# Mutating an antibody against a HicB-like antitoxin

The target is a HicB-like antitoxin domain-containing protein from the Terrabacteria group, and the binder is an antibody Fv.

Target sequence: MRRFAVVLTPDLQDGGYVVTVPSLPGCVTEGDTVEEALANAKDAIALYLQYLNDKGEVPPLDPQSIVATVEVD

Starting heavy-chain and light-chain sequences: VH: QVQLVQSGAEVKKPGSSVKVSCRASGGTFGGKPVSWVRQAPGQGLEWMGGILLSLDSIHYAQKFQGRVTITADASTSTAYMELSSLRSEDTAVYYCARSDRNVVIIPGDWKAPFDYWGQGTLVTVSS VL: AIRMTQSPSSVSASVGDRVTITCRASQSIISFLAWYQQKPGKAPKLLIYSASRLASGVPSRFSGSGSGTDFTLTISSLQPEDFATYYCQQYVNYPFTFGPGTKVDIK

Computed backbone of the complex, before any changes:
């Protein structure tokens, strides 16, 4: 079992959420609810891992991502 | 509610070209894939290709590579499919389809089912 | 290209019957499978996406299951408006491909 951090960002134009996966650059999906967005994220990650495998690339091992916020002026 | 309205039926001679339009109403256009699917009389469905304009990503089924051109114009919310060198076996109903849900993007690609369908455009190729 | 097959090719059924349609992919498509309903002279209509997720506005008598290569569409209690042709479609690899269809006719 492999774990991937996901970031859900409200889509202010179309509603629902856009999902990005920090450890998988360019992996994006969406959903109308948090539950749907997370379900779609599972499918997106599975597809991305297949894409890496087809290219002969090694996917990241449990990256243990940290999500933080920082202040800027 | 999103609706897709396609251009009207066409009768074409072999060797000519056809360009079918698909206008989306009631929605923002360029952030969702638009695909083209055809159905010959009495036959099943065949994906021809699709475009995700916001990523400049266009894919064609190999069978149509070199004969099909898919474009989109965000300012008019319209997608186009042009098929050249028409043959009698290209007689079919041509559908545009737009994805809305379960769109997955990976580098260079998108994967999505077809949430909304246009009404279809019959293209008849005959001498 | 990923070949999609469907079984049965046609079925005659009565209102109220449970109808099961199967779809098989020539290689794993994970859960990237959709089901469409098409009535004569009309565009297809999305029923199921991601193998098991019900599209908006689709009655709950429709359900989908499966993953990998084997998938099922079930209509739990057939209604008069359900007589149509049903197509499965993979959307994992280009070209996206459809099954040959299953016609559900009234008995």
């Amino acid at each position: 079992m492999r774990r991937f951090a996901v970031v859900l960002t409200p889509d202010l134009q179309d509603g629902g959420y856009v999902v990005t996966v920090p450890s998988l650059p360019g992996c994006v999906t969406e959903g109308d609810t948090v539950e749907e967005a997370l379900a779609n994220a599972k499918d997106a990650i599975a597809l991305y891992l297949q894409y890496l495998n087809d290219k002969g690339e090694v996917p990241p091992l449990d990256p243990q991502s940290i999500v933080a916020t920082v202040e800027v002026d | 509610q999103v609706q897709l309205v396609q251009s009207g039926a066409e009768v074409k001679k072999p060797g000519s070209s056809v360009k079918v339009s698909c206008r989306a109403s009631g929605g923002t256009f360029g952030g969702k894939p638009v695909s083209w699917v055809r159905q010959a009389p009495g036959q099943g469905l065949e994906w021809m290709g699709g475009i995700l304009l916001s990523l400049d990503s266009i894919h064609y089924a190999q069978k149509f590579q070199g004969r099909v051109t898919i474009t989109a114009d965000a300012s008019t919310s319209t997608a186009y499919m042009e098929l050249s060198s028409l043959r009698s076996e290209d007689t079919a109903v041509y559908y545009c389809a737009r994805s809305d849900r379960n769109v997955v993007i990976i580098p260079g690609d998108w994967k999505a089912p077809f949430d909304y369908w246009g009404q279809g455009t019959l293209v008849t190729v005959s001498s | 290209a990923i070949r999609m097959t469907q079984s049965p090719s046609s079925v005659s059924a009565s209102v109220g019957d449970r109808v099961t349609i199967t779809c098989r992919a020539s290689q794993s498509i994970i859960s990237f499978l959709a089901w469409y309903q098409q009535k004569p002279g009309k565009a297809p209509k999305l029923l199921i996406y991601s193998a098991s997720r019900l599209a908006s506005g689709v009655p709950s008598r429709f359900s989908g299951s499966g993953s990998g290569t084997d998938f099922t569409l079930t209509i739990s209690s057939l209604q008069p408006e359900d007589f149509a042709t049903y197509y499965c479609q993979q959307y994992v690899n280009y070209p996206f491909t459809f099954g040959p269809g299953t016609k559900v006719d009234i008995k």

The target's site includes a strand from C27 to E30, neighbouring loops, and a helical face running from E36 to Y51. The antibody's heavy-chain CDR-H3 loop follows the strand and reaches onto the helical face, which the light chain also touches. Residues are numbered sequentially along each chain, not by an antibody scheme.

All structures and outcomes here are computed rather than measured. Each trial mutates the baseline, the best design so far, and is compared with it.

## Trial 1: heavy-chain I106T

Heavy-chain I106 rests against target L47, Y48 and Y51. Threonine is smaller and more polar.

Q: Does I106T tighten or loosen predicted binding?

A: It loosens it, by the look of it, so the baseline stands. The variant has no reliable pose, but threonine probably fills this hydrophobic patch less well.

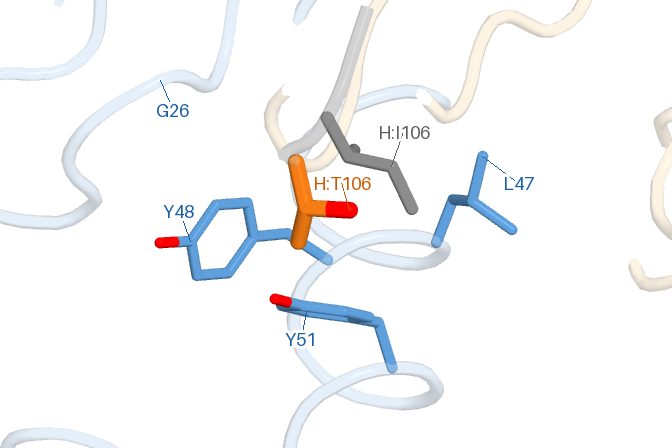
Heavy-chain I106T overlaid on the baseline's pose, with the old side chain gray, the new one orange, and target G26, L47, Y48 and Y51 blue. Only one of the repeated predictions is pictured each time, with dashes for its possible hydrogen bonds; the discussion ignores those that don't recur across predictions.

## Trial 2: heavy-chain R101S, I105F and K111L, light-chain S31F

Heavy-chain R101 forms a salt bridge with target D32, heavy-chain I105 pairs backbones with target V28, and heavy-chain K111 leans on target L47. Light-chain S31 grazes target D43.

Q: Is this combination likely to hurt the interaction?

A: Yes, it is predicted to, and none of it is kept. The variant cannot be placed with confidence. Losing the salt bridge may matter, but no single mutation can be blamed.

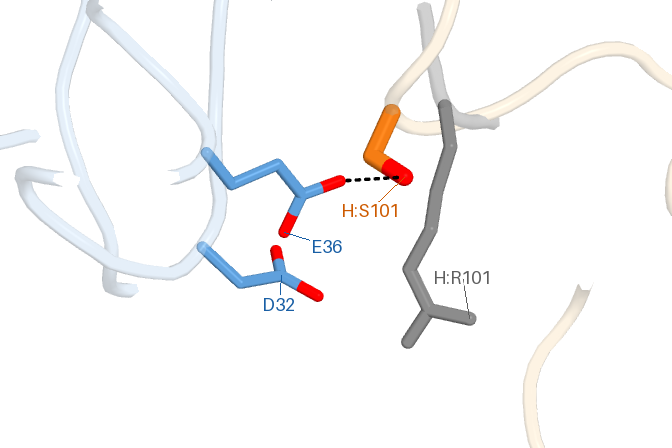
Heavy-chain R101S with target D32 and E36.

## Trial 3: heavy-chain K111F

Heavy-chain K111 lies against target L47. Phenylalanine replaces its flexible, charged side chain with a ring.

Q: Which way does K111F shift predicted affinity?

A: Upward, and K111F joins the baseline. The ring still touches target L47, and plausibly offers that leucine a broader surface than lysine does.

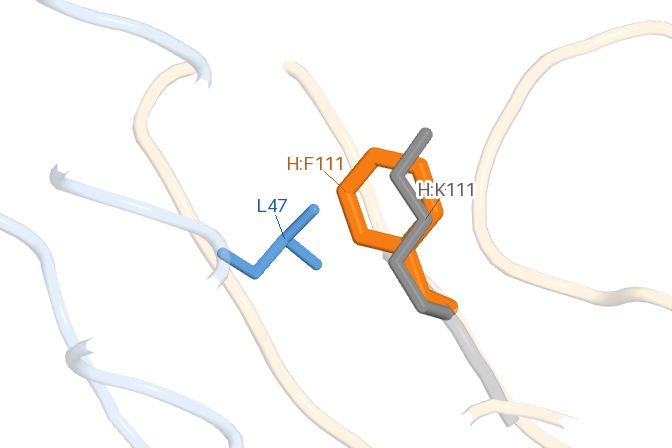
Heavy-chain K111F with target L47.

## Trial 4: heavy-chain I105M

Heavy-chain I105 hydrogen-bonds to target V28, backbone to backbone. Methionine is longer and unbranched.

Q: Is I105M worth keeping?

A: Not especially; predicted binding barely changes, and isoleucine stays. The backbone bond survives, probably because it depends little on this side chain. Nearby, heavy-chain R101 gains packing against target D32.

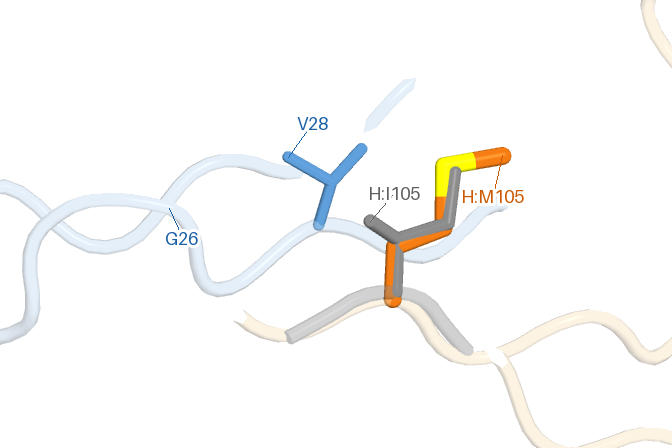
Heavy-chain I105M with target G26 and V28.

## Trial 5: light-chain S31I

Light-chain S31, in CDR-L1, only brushes target D43. Isoleucine adds hydrophobic bulk.

Q: What is the expected impact of S31I on binding?

A: Negative, most likely, so serine stays. The isoleucine presses against target D43, while light-chain I30 loses touch with target L47. Covering a charge with a greasy group while giving up a hydrophobic contact looks like a poor trade.

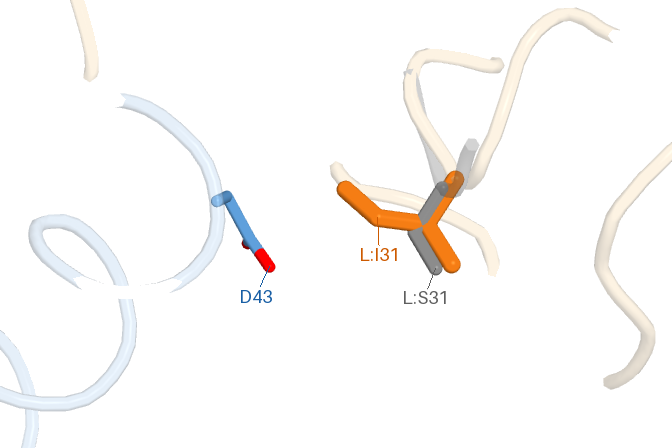
Light-chain S31I with target D43.

## Trial 6: heavy-chain I105L

Heavy-chain I105, the backbone partner of target V28, becomes its isomer leucine.

Q: Quick check on I105L: gain, loss or wash?

A: A predicted wash, leaving the baseline unchanged. Leucine keeps the backbone bond and adds packing against target V28 to no clear benefit, again suggesting that the backbone does the work here.

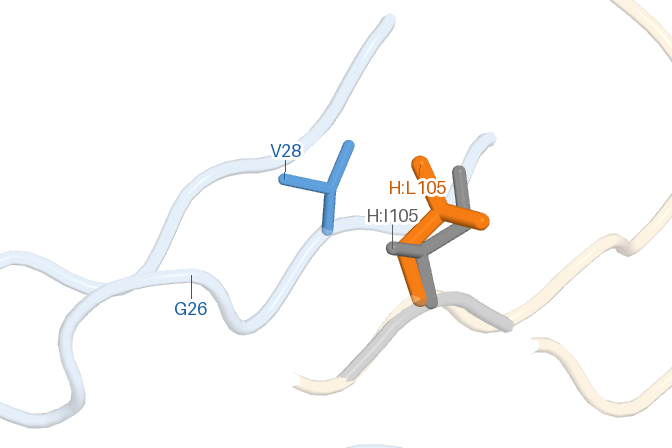
Heavy-chain I105L with target G26 and V28.

## Trial 7: heavy-chain R101W

Heavy-chain R101 pairs its positive charge with target D32. Tryptophan is bulky and neutral.

Q: With R101W, is modelled binding tighter or looser?

A: Much looser, so arginine stays. No trustworthy pose emerges. Tryptophan cannot make the salt bridge, which is the likely cost, though its bulk may also interfere.

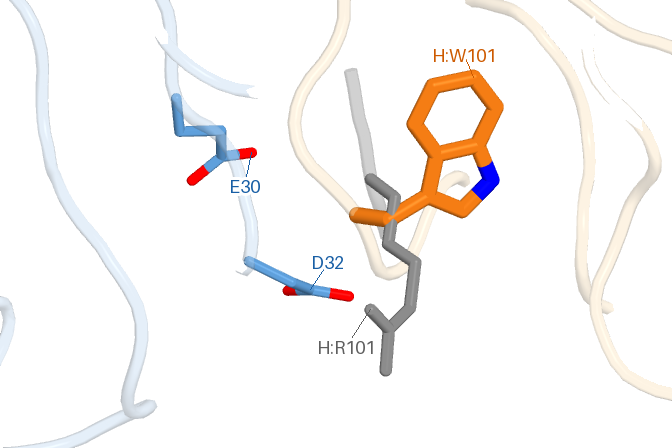
Heavy-chain R101W overlaid on the baseline's pose, with target E30 and D32.

## Trial 8: heavy-chain P107L

Heavy-chain P107 sits against target G26 and Y48. Leucine replaces its rigid ring with a branched side chain.

Q: Is P107L likely to hurt the interaction?

A: No, it is predicted to help greatly, and it enters the baseline. The leucine makes a backbone hydrogen bond with the backbone of target G26 and nestles against target Y48 and Y51. Heavy-chain D109 also gains a hydrogen bond to target Y51. Proline lacks a backbone NH, so replacing it probably extends the pairing along the target's strand while improving contact with the tyrosines.

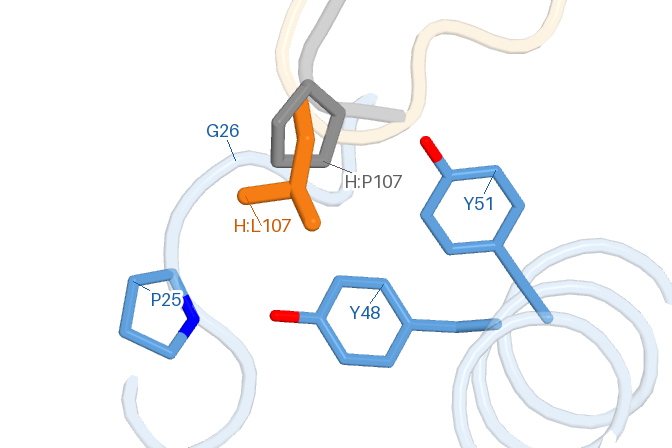
Heavy-chain P107L with target P25, G26, Y48 and Y51.

## Trial 9: heavy-chain V103K

Heavy-chain V103 makes backbone hydrogen bonds to target T29 and E30. Lysine brings length and a positive charge.

Q: In which direction does V103K move predicted affinity?

A: Upward, and it is carried forward. Lysine keeps those bonds and adds a salt bridge to target E30. Heavy-chain K32 switches from target E30 to D14, and heavy-chain D109 loses its bond to target Y51. Giving both acidic residues a positive partner probably explains the gain.

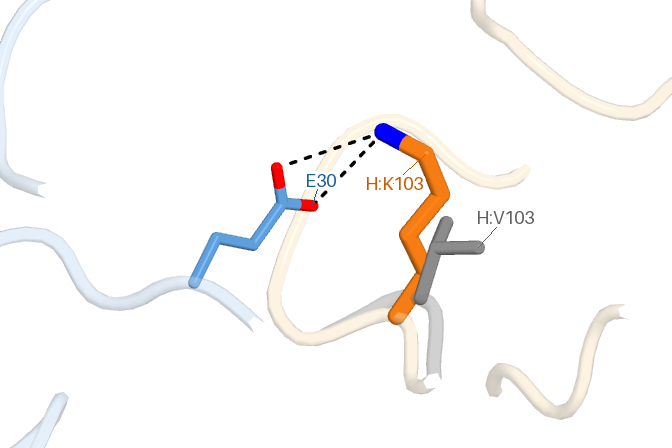
Heavy-chain V103K with target E30.

## Trial 10: heavy-chain N102L

Heavy-chain N102 hydrogen-bonds to target N40 and makes a backbone bond to target E30. Leucine is similar in size but nonpolar.

Q: Would N102L be worth adopting?

A: No, predicted binding declines, and asparagine stays. Leucine loses those bonds and merely skims target E30 and E36, while heavy-chain K103 loses its backbone bond to target E30. Asparagine's polar contact seems to help hold this stretch in position.

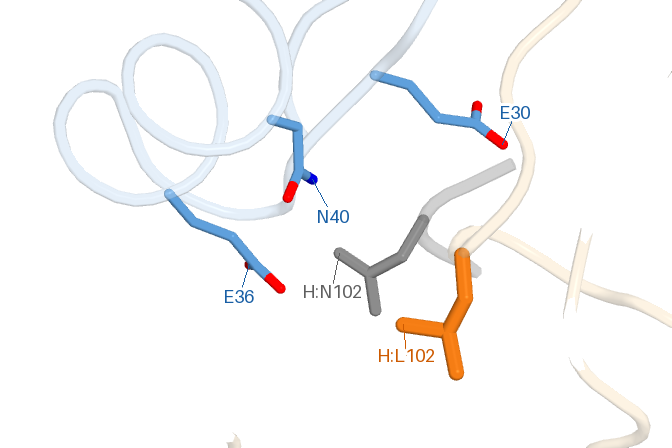
Heavy-chain N102L with target E30, E36 and N40.

## Trial 11: heavy-chain I106L

Heavy-chain I106 now sits among target C27, L47, Y48 and Y51. Leucine has the same atoms but branches farther from the backbone.

Q: How would you describe the predicted impact of I106L?

A: Strongly negative, so the baseline holds. Leucine still touches target C27, L47 and Y48 but loses Y51. Together with the threonine result, this suggests the spot needs isoleucine's particular shape, although the contacts alone hardly explain so large a drop.

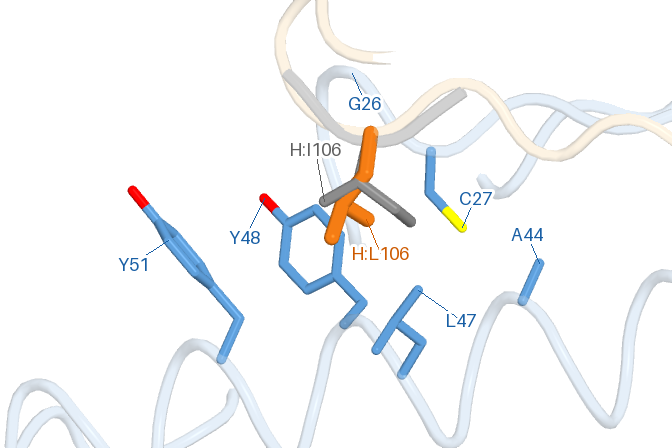
Heavy-chain I106L with target C27, L47, Y48, Y51 and their neighbours.

## Trial 12: heavy-chain K103T

Heavy-chain K103 has backbone bonds to target T29 and E30, plus a salt bridge to the latter. Threonine is short and uncharged.

Q: Is K103T a gain, a loss or a wash?

A: A predicted loss, and lysine stays. Threonine retains only the bond to target T29, and heavy-chain N102 loses its backbone bond to target E30. Heavy-chain K32 swings back from target D14 to E30. New contacts, heavy-chain R101 with target E30 and light-chain I30 with target Q50, do not compensate. Like valine, threonine presumably lacks the reach and charge this position rewards.

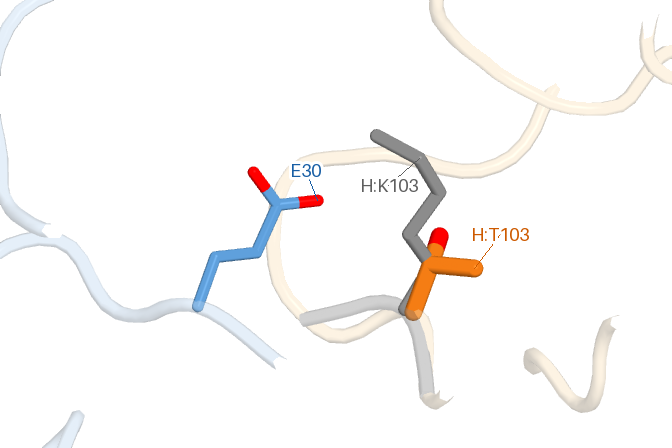
Heavy-chain K103T with target E30.

## Trial 13: light-chain I30F

Light-chain I30, in CDR-L1, rests on target A46 and L47. Phenylalanine is larger and flatter.

Q: Does I30F tighten or loosen computed binding?

A: It loosens it sharply and is dropped. The ring keeps those contacts and also reaches target Q50, so lost contacts do not explain the result. It may simply fit awkwardly against the helix.

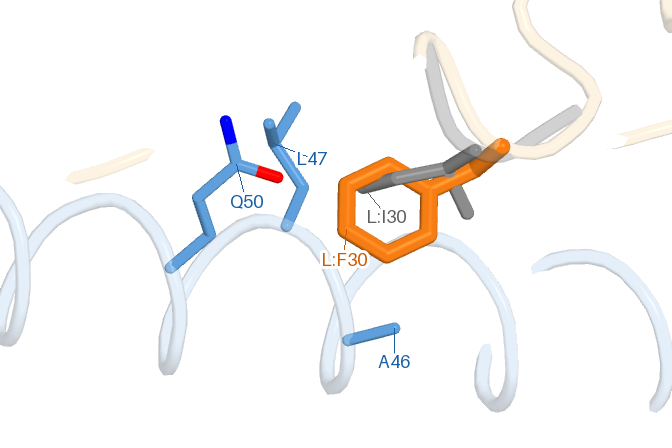
Light-chain I30F with target A46, L47 and Q50.

## Trial 14: heavy-chain G31N, D109N and F111R, light-chain A55Q

Heavy-chain G31 in CDR-H1 and light-chain A55 in CDR-L2 have no consistent contact with the target. Heavy-chain D109 grazes target Y51, and heavy-chain F111 lies against target L47 and Y51.

Q: Is this combination likely to hurt the interaction?

A: No, it is predicted to help, and all four mutations join the baseline. Heavy-chain N31 hydrogen-bonds to target D14, and heavy-chain R111 keeps target L47 but loses Y51. Heavy-chain N109 and light-chain Q55 make no lasting contact. Elsewhere, heavy-chain T28 meets target D14 and heavy-chain I106 reaches target A44. A better hold on the target's D14 loop may contribute, but no mutation can be credited alone.

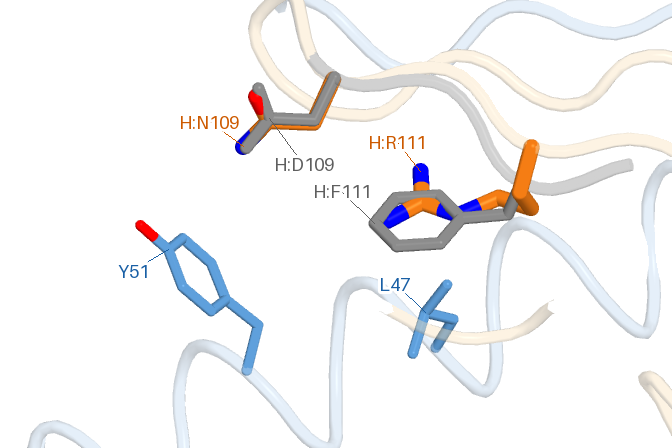
Heavy-chain F111R and D109N with target L47 and Y51.

## Trial 15: light-chain F32L

Light-chain F32, in CDR-L1, covers target D43 and L47. Leucine is also hydrophobic but has no ring.

Q: Which way does F32L shift predicted affinity?

A: Steeply downward, so phenylalanine stays. Leucine scarcely reaches either residue, heavy-chain T28 loses its packing with target D14, and heavy-chain I106 loses target A44. The ring probably helps seat the whole antibody.

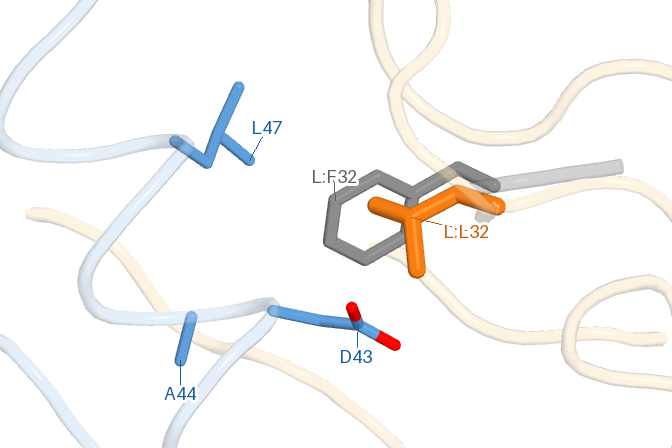
Light-chain F32L with target D43, A44 and L47.

## The best design

The design from trial 14 is the best overall, with a confidently modelled interface and far better predicted binding than the start. Relative to the starting sequence, it carries heavy-chain G31N, V103K, P107L, D109N and K111R, and light-chain A55Q.

Final sequences: VH: QVQLVQSGAEVKKPGSSVKVSCRASGGTFGNKPVSWVRQAPGQGLEWMGGILLSLDSIHYAQKFQGRVTITADASTSTAYMELSSLRSEDTAVYYCARSDRNKVIILGNWRAPFDYWGQGTLVTVSS VL: AIRMTQSPSSVSASVGDRVTITCRASQSIISFLAWYQQKPGKAPKLLIYSASRLQSGVPSRFSGSGSGTDFTLTISSLQPEDFATYYCQQYVNYPFTFGPGTKVDIK

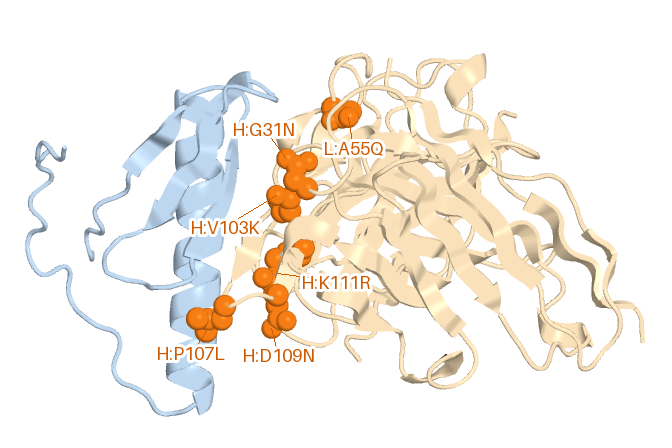
The final complex, with the target pale blue, the antibody pale orange, and side chains that differ from the start as orange spheres.

## What this target wants

Along the target's strand, the predictions favor backbone pairing with CDR-H3. Heavy-chain 105 accepts isoleucine, methionine or leucine, while heavy-chain 107 does much better with leucine than proline, bonding to target G26 and touching Y48 and Y51.

Around the target's acidic residues, they favor charged and polar partners: heavy-chain R101 for target D32, heavy-chain K103 for target E30, and heavy-chain N102 between target E30 and N40. Heavy-chain N31 and K32 engage target D14, though neither is tested alone.

Around target L47, they favor specific hydrophobic shapes: isoleucine at heavy-chain 106 and light-chain 30, and phenylalanine at light-chain 32. At heavy-chain 111, phenylalanine beats lysine, while arginine is supported only in combination.

The predictions argue against removing the salt bridges, placing greasy side chains at heavy-chain 102 or light-chain 31, and treating the hydrophobic residues that meet the target's helix as interchangeable.